User: The target is a bacterial rhodanese domain-containing protein: MKLGYTDVYCFRGGIPEWRSFSYPMVVNEASMKMRIKKLKPKKLAKLMKKTDIFVVDVRPKDFKRDSSFIIGSIHCPLLDLTERYHEFPKDKQIVLTDWAMRQSPLAAKYLINEGYPVIGVLKGGIERWKHDNLPVENR

The starting nanobody, numbered sequentially, is: QVQLVESGGGLVQPGRSLRLSCAASGYDVEYIIMAWYRQAPGKQRELVASIYSGGKRRYADSVKGRFTISRDNGKNTVYLQMNSLKPEDTAVYYCNVWKTQYWGQGTQVTVSS

Co-folded model of the target and the binder:
């Protein structure tokens, strides 16, 4: 298990360089074994009609591929998560998403370990959500 | 059209066990946080136990080691196994989709000699 398991490694250089370019995201052993539910887009959409689900999109700030977001979702890039997570409600059920579900499971594990009521990640990310013709807004 | 129906309550002697059931419709219990609350006469409703979508379970200090929350995703049902019951456990027990307005009607548990 590598400490640089996150995609935000900048510390392959000397100590001063890595501190300048990285926010280490420590994932303990219990978090590595954690099972994260993957909600298919239509299942998440159905849940959102019935209850106030807090959706967090962790795509990078400079993600140029696509500017569409699930309506009402909060954009919190993964690199900002450790500094901004305290802004999230502890009294709403939370779903994480990204473009294609590559980073959202890590974000989910982090928030669960911090005591947040995460129920899962969007299976297939925004890419699949749009493929299923579900509503988005451009930002 | 969310509906939650509790069952399994009753009158039991101290030290005995009961298992409560909460049959849910309108939500898949597998993908949300489900909770049991209880309300004794003259008291506010209090959280007893919760089960997260990933299976993590949480309990009030007063019931830890005696109560177990569980679920059967195939039956869309949540359970509360209550062991070593005490008179202080006497209450109406409610299931709830955690932090929503969706409540069952409740089932009475009375622990009395």
């Amino acid at each position: 298990m590598k400490l640089g398991y996150t995609d935000v490694y900048c510390f392959r250089g000397g100590i001063p360089e890595w501190r300048s370019f990285s926010y280490p995201m420590v994932v303990n052993e219990a978090s590595m074994k954690m099972r994260i539910k993957k909600l298919k887009p239509k299942k998440l959409a159905k849940l959102m009609k019935k209850t106030d689900i807090f959706v967090v999109d962790v795509r990078p700030k400079d993600f140029k591929r696509d500017s569409s977001f699930i309506i009402g979702s909060i954009h919190c890039p993964l690199l900002d998560l450790t500094e901004r997570y305290h802004e999230f409600p502890k009294d709403k059920q939370i779903v994480l998403t990204d473009w294609a579900m590559r980073q959202s499971p890590l974000a989910a594990k982090y928030l669960i370990n911090e005591g947040y009521p995460v129920i899962g990640v969007l299976k297939g990310g925004i890419e699949r959500w749009k493929h299923d013709n579900l509503p988005v807004e451009n930002r | 059209q969310v509906q939650l129906v509790e069952s399994g309550g009753g009158l039991v002697q101290p030290g005995r066990s009961l298992r409560l059931s909460c049959a849910a419709s309108g939500y898949d219990v597998e993908y949300i946080i489900m909770a049991w609350y209880r309300q004794a006469p003259g008291k506010q409703r209090e959280l007893v136990a919760s089960i997260y979508s990933g299976g993590k379970r949480r309990y009030a200090d007063s019931v830890k080691g005696r109560f177990t929350i569980s679920r059967d995703n195939g039956k869309n049902t949540v359970y509360l196994q209550m062991n070593s019951l005490k008179p202080e456990d006497t209450a109406v027990y409610y299931c709830n989709v955690w932090k929503t307005q969706y409540w069952g009607q409740g089932t009475q548990v009375t622990v009395s000699s």

The structures are predictions, and any gain, loss or lack of change in binding is calculated rather than measured.

What does G26V/S53W/K99D do to the nanobody?

Expert: Gly26 in CDR1 makes a backbone hydrogen bond to target Lys50, Ser53 in CDR2 packs against target Ile119 and bonds to its backbone, and Lys99 in CDR3 touches target Asp91. Computed binding goes down, with no reliable placement for the nanobody. Tryptophan may crowd Ile119, or the new aspartate may repel Asp91. The starting design remains the template.

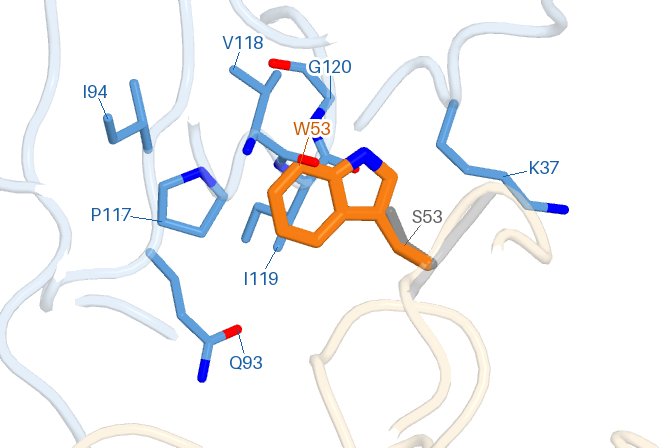
S53W overlaid on the template's pose near target Lys37 and Ile119, with the old side chain gray, the new orange and target residues blue. Only one of the repeated predictions is pictured each time, with dashes for its possible hydrogen bonds; the description keeps to bonds found in a majority of the models.

User: What about Y52W/W98D/Y102Q?

Expert: Tyr52 in CDR2 rests on target Pro117. In CDR3, Trp98 packs against target Asp91 and Pro117 and bonds through its backbone to Gln93, while Tyr102 hydrogen-bonds to the target's Lys50 backbone. The combination is predicted to impair binding and leaves the pose uncertain. Exchanging a greasy ring for a negative charge beside Asp91 is one plausible cause.

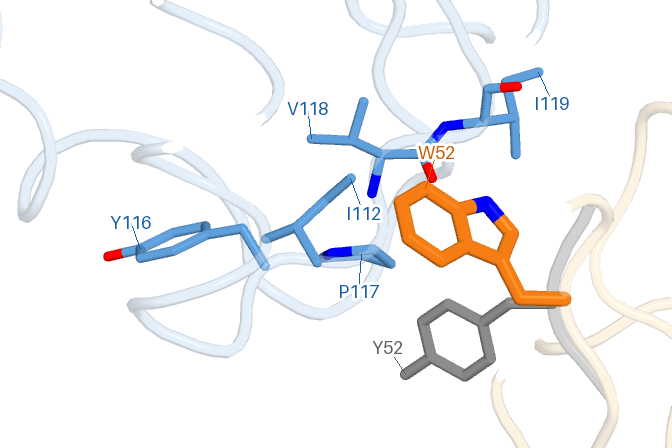
Y52W overlaid on the template's pose near target Ile112, Tyr116 and Pro117.

User: And I32Y/V97A/Y102L?

Expert: Ile32 in CDR1 contacts target Leu47, Val97 in CDR3 grazes target Gln93, and Tyr102 has its bond to target Lys50. Computed binding drops, and no dependable pose emerges. Leucine cannot replace Tyr102's hydroxyl, and tyrosine may be too bulky at 32.

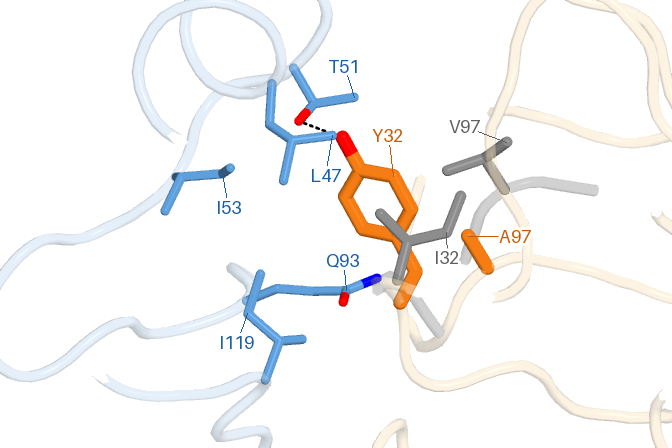
I32Y and V97A with target Leu47 and Gln93.

User: How does Y27F/I33Y/S53G fare?

Expert: Tyr27 in CDR1 lies against target Leu47, Lys50 and Thr51, hydrogen-bonding to the Lys50 backbone. Ile33 makes a backbone bond to target Gln93 and packs against Gln93, Pro117 and Ile119, the last shared with Ser53. Predicted binding falls, without a trustworthy complex. Removing both hydroxyls may cost hydrogen bonds, and a ring may not fit at 33.

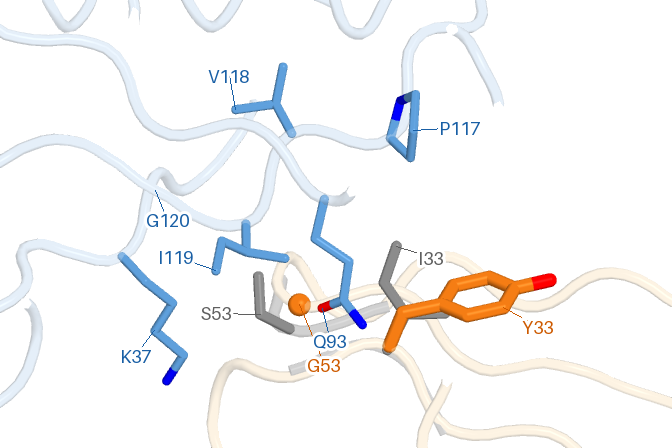
I33Y and S53G overlaid on the template's pose near target Gln93, Pro117 and Ile119.

User: What happens with I33K/Y52K?

Expert: Both original residues cover target Pro117, and Ile33 also reaches target Gln93 and Ile119. The lysines are predicted to impair binding, and the pose is unresolved. Covering this largely nonpolar patch with charges probably means stripping their water for little return.

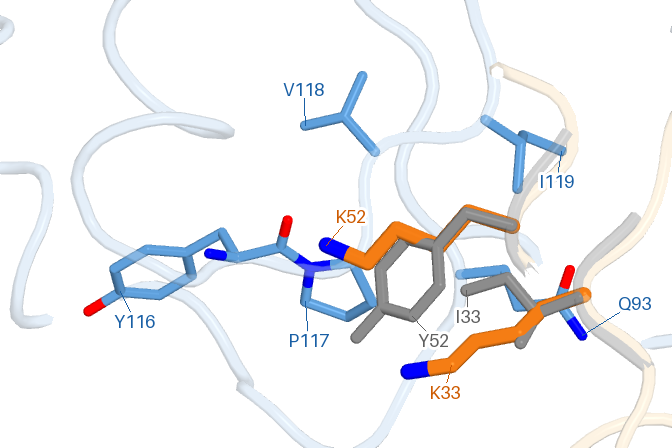
I33K and Y52K overlaid on the template's pose near target Pro117 and Ile119.

User: Now I32V/S53E?

Expert: Ile32 touches target Leu47, and Ser53 bonds to the target's Ile119 backbone. Computed binding goes down, with no convincing pose. Valine shortens the reach toward Leu47, while glutamate may be too long for serine's place and cannot normally donate a hydrogen bond.

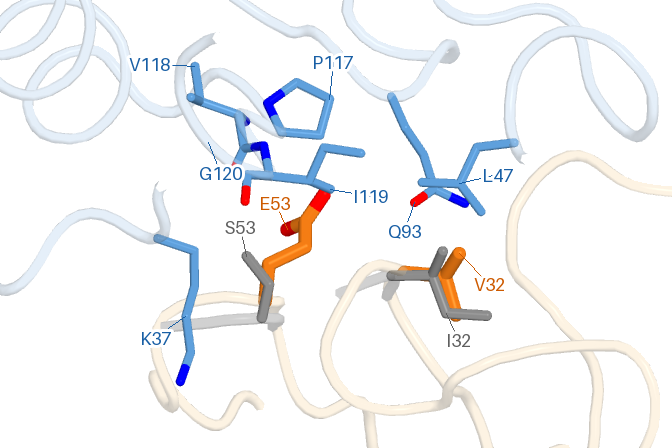
S53E and I32V overlaid on the template's pose near target Lys37, Leu47 and Ile119.

User: What comes of D28M/I32N/W98S?

Expert: Asp28 in CDR1 forms a salt bridge with target Lys43, Ile32 meets target Leu47, and Trp98 spans target Asp91 and Pro117. Binding is predicted to weaken, and the placement is doubtful. Methionine cannot form the salt bridge, and two hydrophobic side chains turn polar; any of these could contribute.

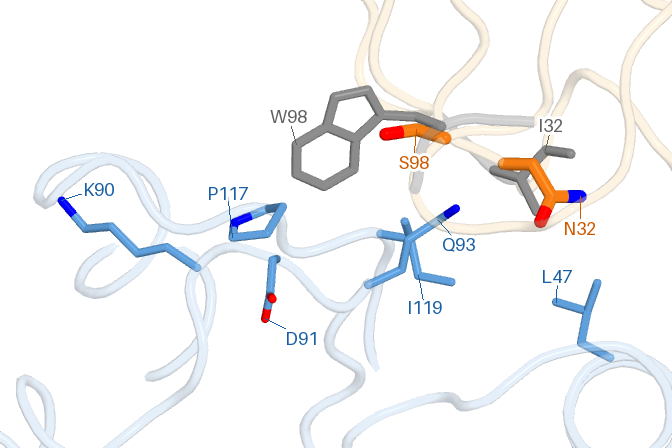
W98S and I32N overlaid on the template's pose near target Leu47, Asp91 and Pro117.

User: And Y27W/I32V/Y52L?

Expert: Tyr27 and Ile32 share target Leu47, Tyr27 also meets target Lys50 and Thr51, and Tyr52 sits on target Pro117. This set lowers computed binding and yields no credible pose. All three replacements are hydrophobic, so shape or the lost tyrosine hydroxyls may matter.

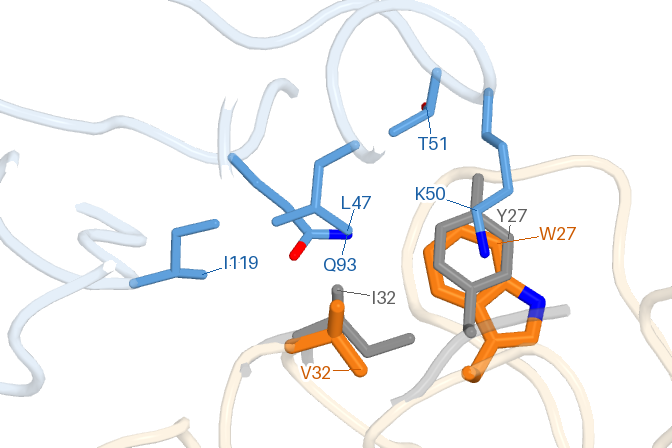
Y27W and I32V with target Leu47, Lys50 and Thr51.

User: What does I33V/S53T/K99N do?

Expert: Ile33 contacts target Gln93, Pro117 and Ile119, Ser53 bonds to target Ile119, and Lys99 leans on target Asp91. Computed binding goes up, making this the template.

Val33 keeps the backbone bond to Gln93 and packs against Pro117 and Ile119. Thr53 retains serine's bond and adds packing against target Lys37, while Asn99 only brushes target Lys90 and Asp91. Elsewhere, Tyr31 gains target Leu47, and Tyr52 gains target Ile112 and a hydrogen bond to the target's Tyr116 backbone. Gly26 loses its bond to target Lys50, and Tyr27 its packing against Leu47 and Lys50. Trimming one methyl group and adding another may let the loops settle more snugly, though no single mutation can be credited.

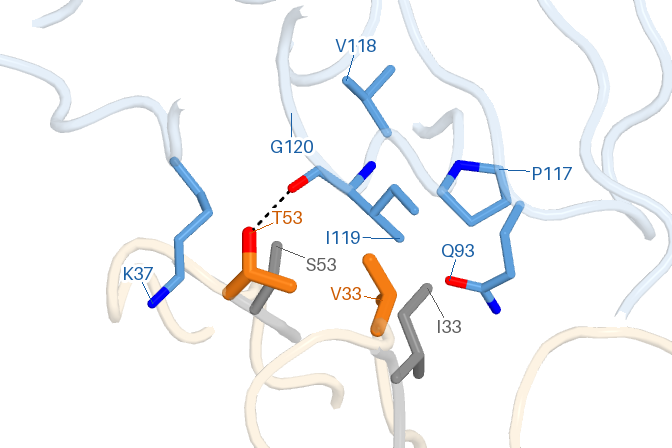
I33V and S53T with target Lys37, Gln93, Pro117 and Ile119.

User: From that template, what about T53S/R58K/W98N?

Expert: Thr53 contacts target Lys37 and Ile119, Arg58 in CDR2 hydrogen-bonds to the target's Ile112 backbone, and Trp98 now just skims target Asp91, Lys92 and Gln93. Computed binding falls sharply, leaving no reliable pose. Losing threonine's methyl or making 98 polar could be responsible, although Trp98's faint contacts hardly explain so large a drop.

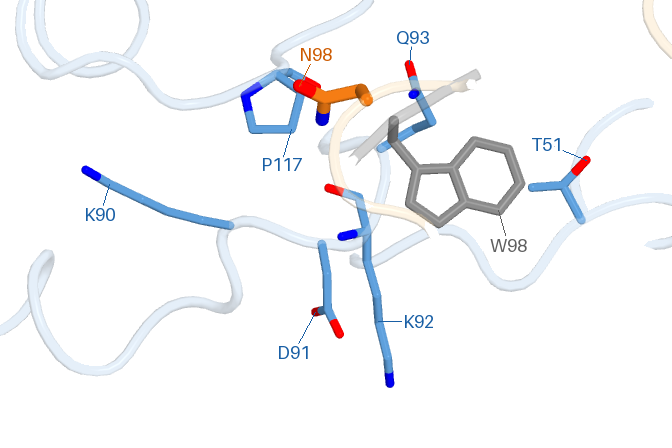
W98N overlaid on the template's pose near target Asp91, Lys92 and Gln93.

User: How about Y27E/N99D?

Expert: Tyr27 rests on target Thr51, and Asn99 lightly touches target Lys90 and Asp91. The pair is predicted to impair binding greatly, and the pose becomes uncertain. Aspartate at 99 again risks repulsion from Asp91, and glutamate gives up the ring's packing.

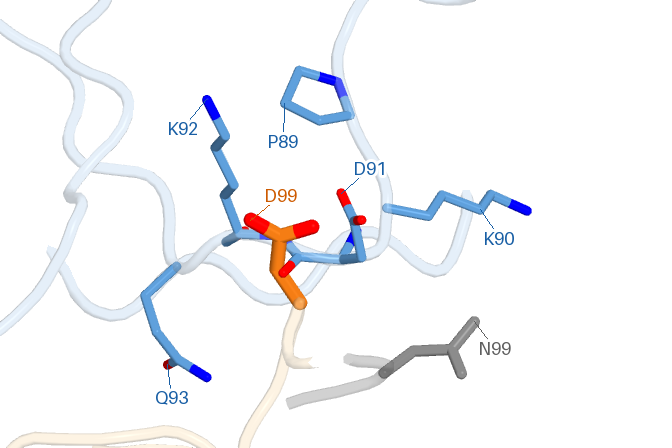
N99D overlaid on the template's pose near target Lys90 and Asp91.

User: And Y52M/R58L?

Expert: Tyr52 packs against target Ile112, Tyr116 and Pro117 and bonds to the Tyr116 backbone, while Arg58 bonds to that of Ile112. Computed binding goes far down, without a dependable complex. Neither new side chain can donate a hydrogen bond, which may leave this stretch of target backbone unanchored.

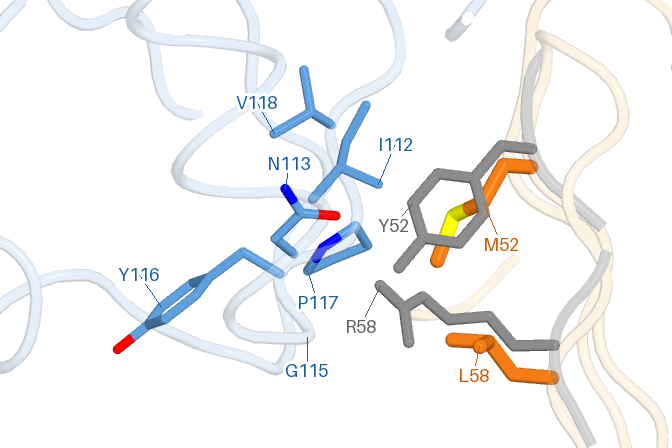
Y52M and R58L with target Ile112, Tyr116 and Pro117.

User: What is the effect of I32L/R58K?

Expert: Ile32 now packs against target Gln93, and Arg58 has its bond to target Ile112. These mutations are predicted to improve binding, and both enter the template. Leu32 still meets Gln93, while Lys58 keeps the bond and also packs against Ile112. That added contact may help, though leucine could contribute too. The earlier loss with R58K therefore probably came from its companion mutations.

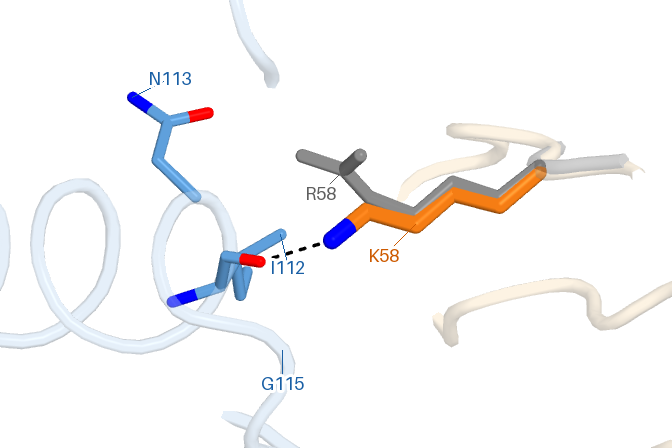
R58K with target Ile112, Asn113 and Gly115.

User: What about Y31W/Y52L/V97L?

Expert: Tyr31 in CDR1 nestles among target Lys37, Leu39, Lys43 and Leu47. Tyr52 contacts target Ile112 and Pro117 and bonds to Tyr116, and Val97 makes a backbone bond to target Gln93. Computed binding drops steeply, with no trustworthy placement. Tryptophan may overfill the site at 31, and leucine at 52 forfeits both ring and hydroxyl.

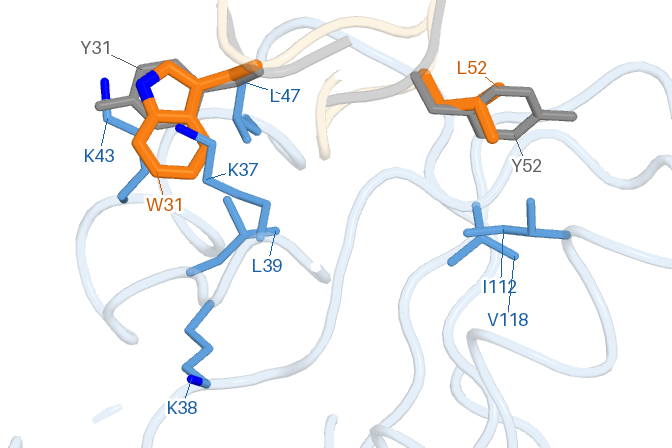
Y31W and Y52L overlaid on the template's pose near target Lys37, Leu39, Lys43, Leu47 and Ile112.

User: And K56L/W98L?

Expert: Lys56 in CDR2 touches target Met34, while Trp98 packs against target Pro117 and bonds to the target's Lys90 backbone. Computed binding goes up, and this becomes the template. Leu56 keeps Met34, plausibly a better partner for a nonpolar side chain. Leu98 stays on Pro117 and makes a backbone bond to target Gln93 in place of the Lys90 bond. Asn99 gains Pro117, while Leu32 loses Gln93. Leucine may suit 98 because it remains hydrophobic, unlike the aspartate, serine and asparagine tried there, though neither mutation is tested alone.

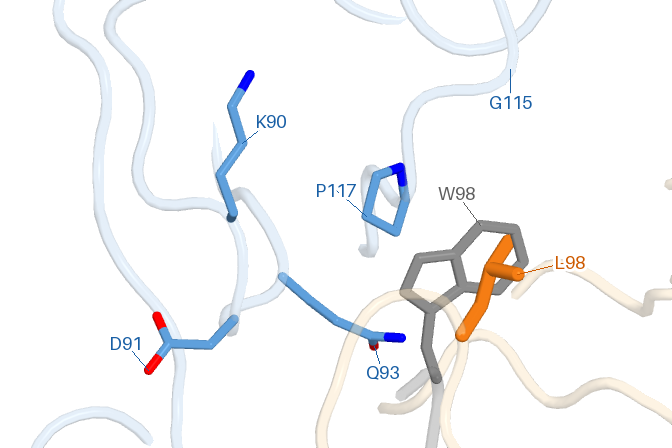
W98L with target Lys90, Gln93 and Pro117.

User: Which design is best overall?

Expert: The one carrying I32L/I33V/S53T/K56L/R58K/W98L/K99N, with a confidently modelled interface and much better predicted binding than the start: QVQLVESGGGLVQPGRSLRLSCAASGYDVEYLVMAWYRQAPGKQRELVASIYTGGLRKYADSVKGRFTISRDNGKNTVYLQMNSLKPEDTAVYYCNVLNTQYWGQGTQVTVSS

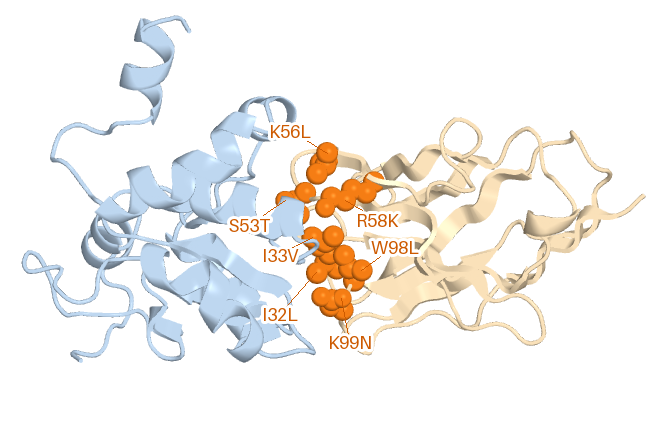
The final complex, with the target pale blue, the nanobody pale orange and side chains that differ from the start as orange spheres.

User: What does this target want from a binder?

Expert: The predictions favor compact hydrophobic side chains around target Pro117 and Ile119, supplied by Val33 and Leu98, whose backbones both bond to target Gln93. They favor hydrogen bonds to the target's backbone from Tyr52 to Tyr116, Thr53 to Ile119 and Lys58 to Ile112, with neutral Asn99 also beside Pro117. Around these, Tyr27 and Tyr31 cover target Leu47, Glu30 pairs with target Lys37, and Leu56 meets target Met34.

The predictions disfavor replacing the tyrosines at 27, 31 or 52, bulk or charge at 33 and 53, small polar residues at 98, and aspartate near target Asp91. Because mutations always come in groups, these preferences are inferences about individual positions.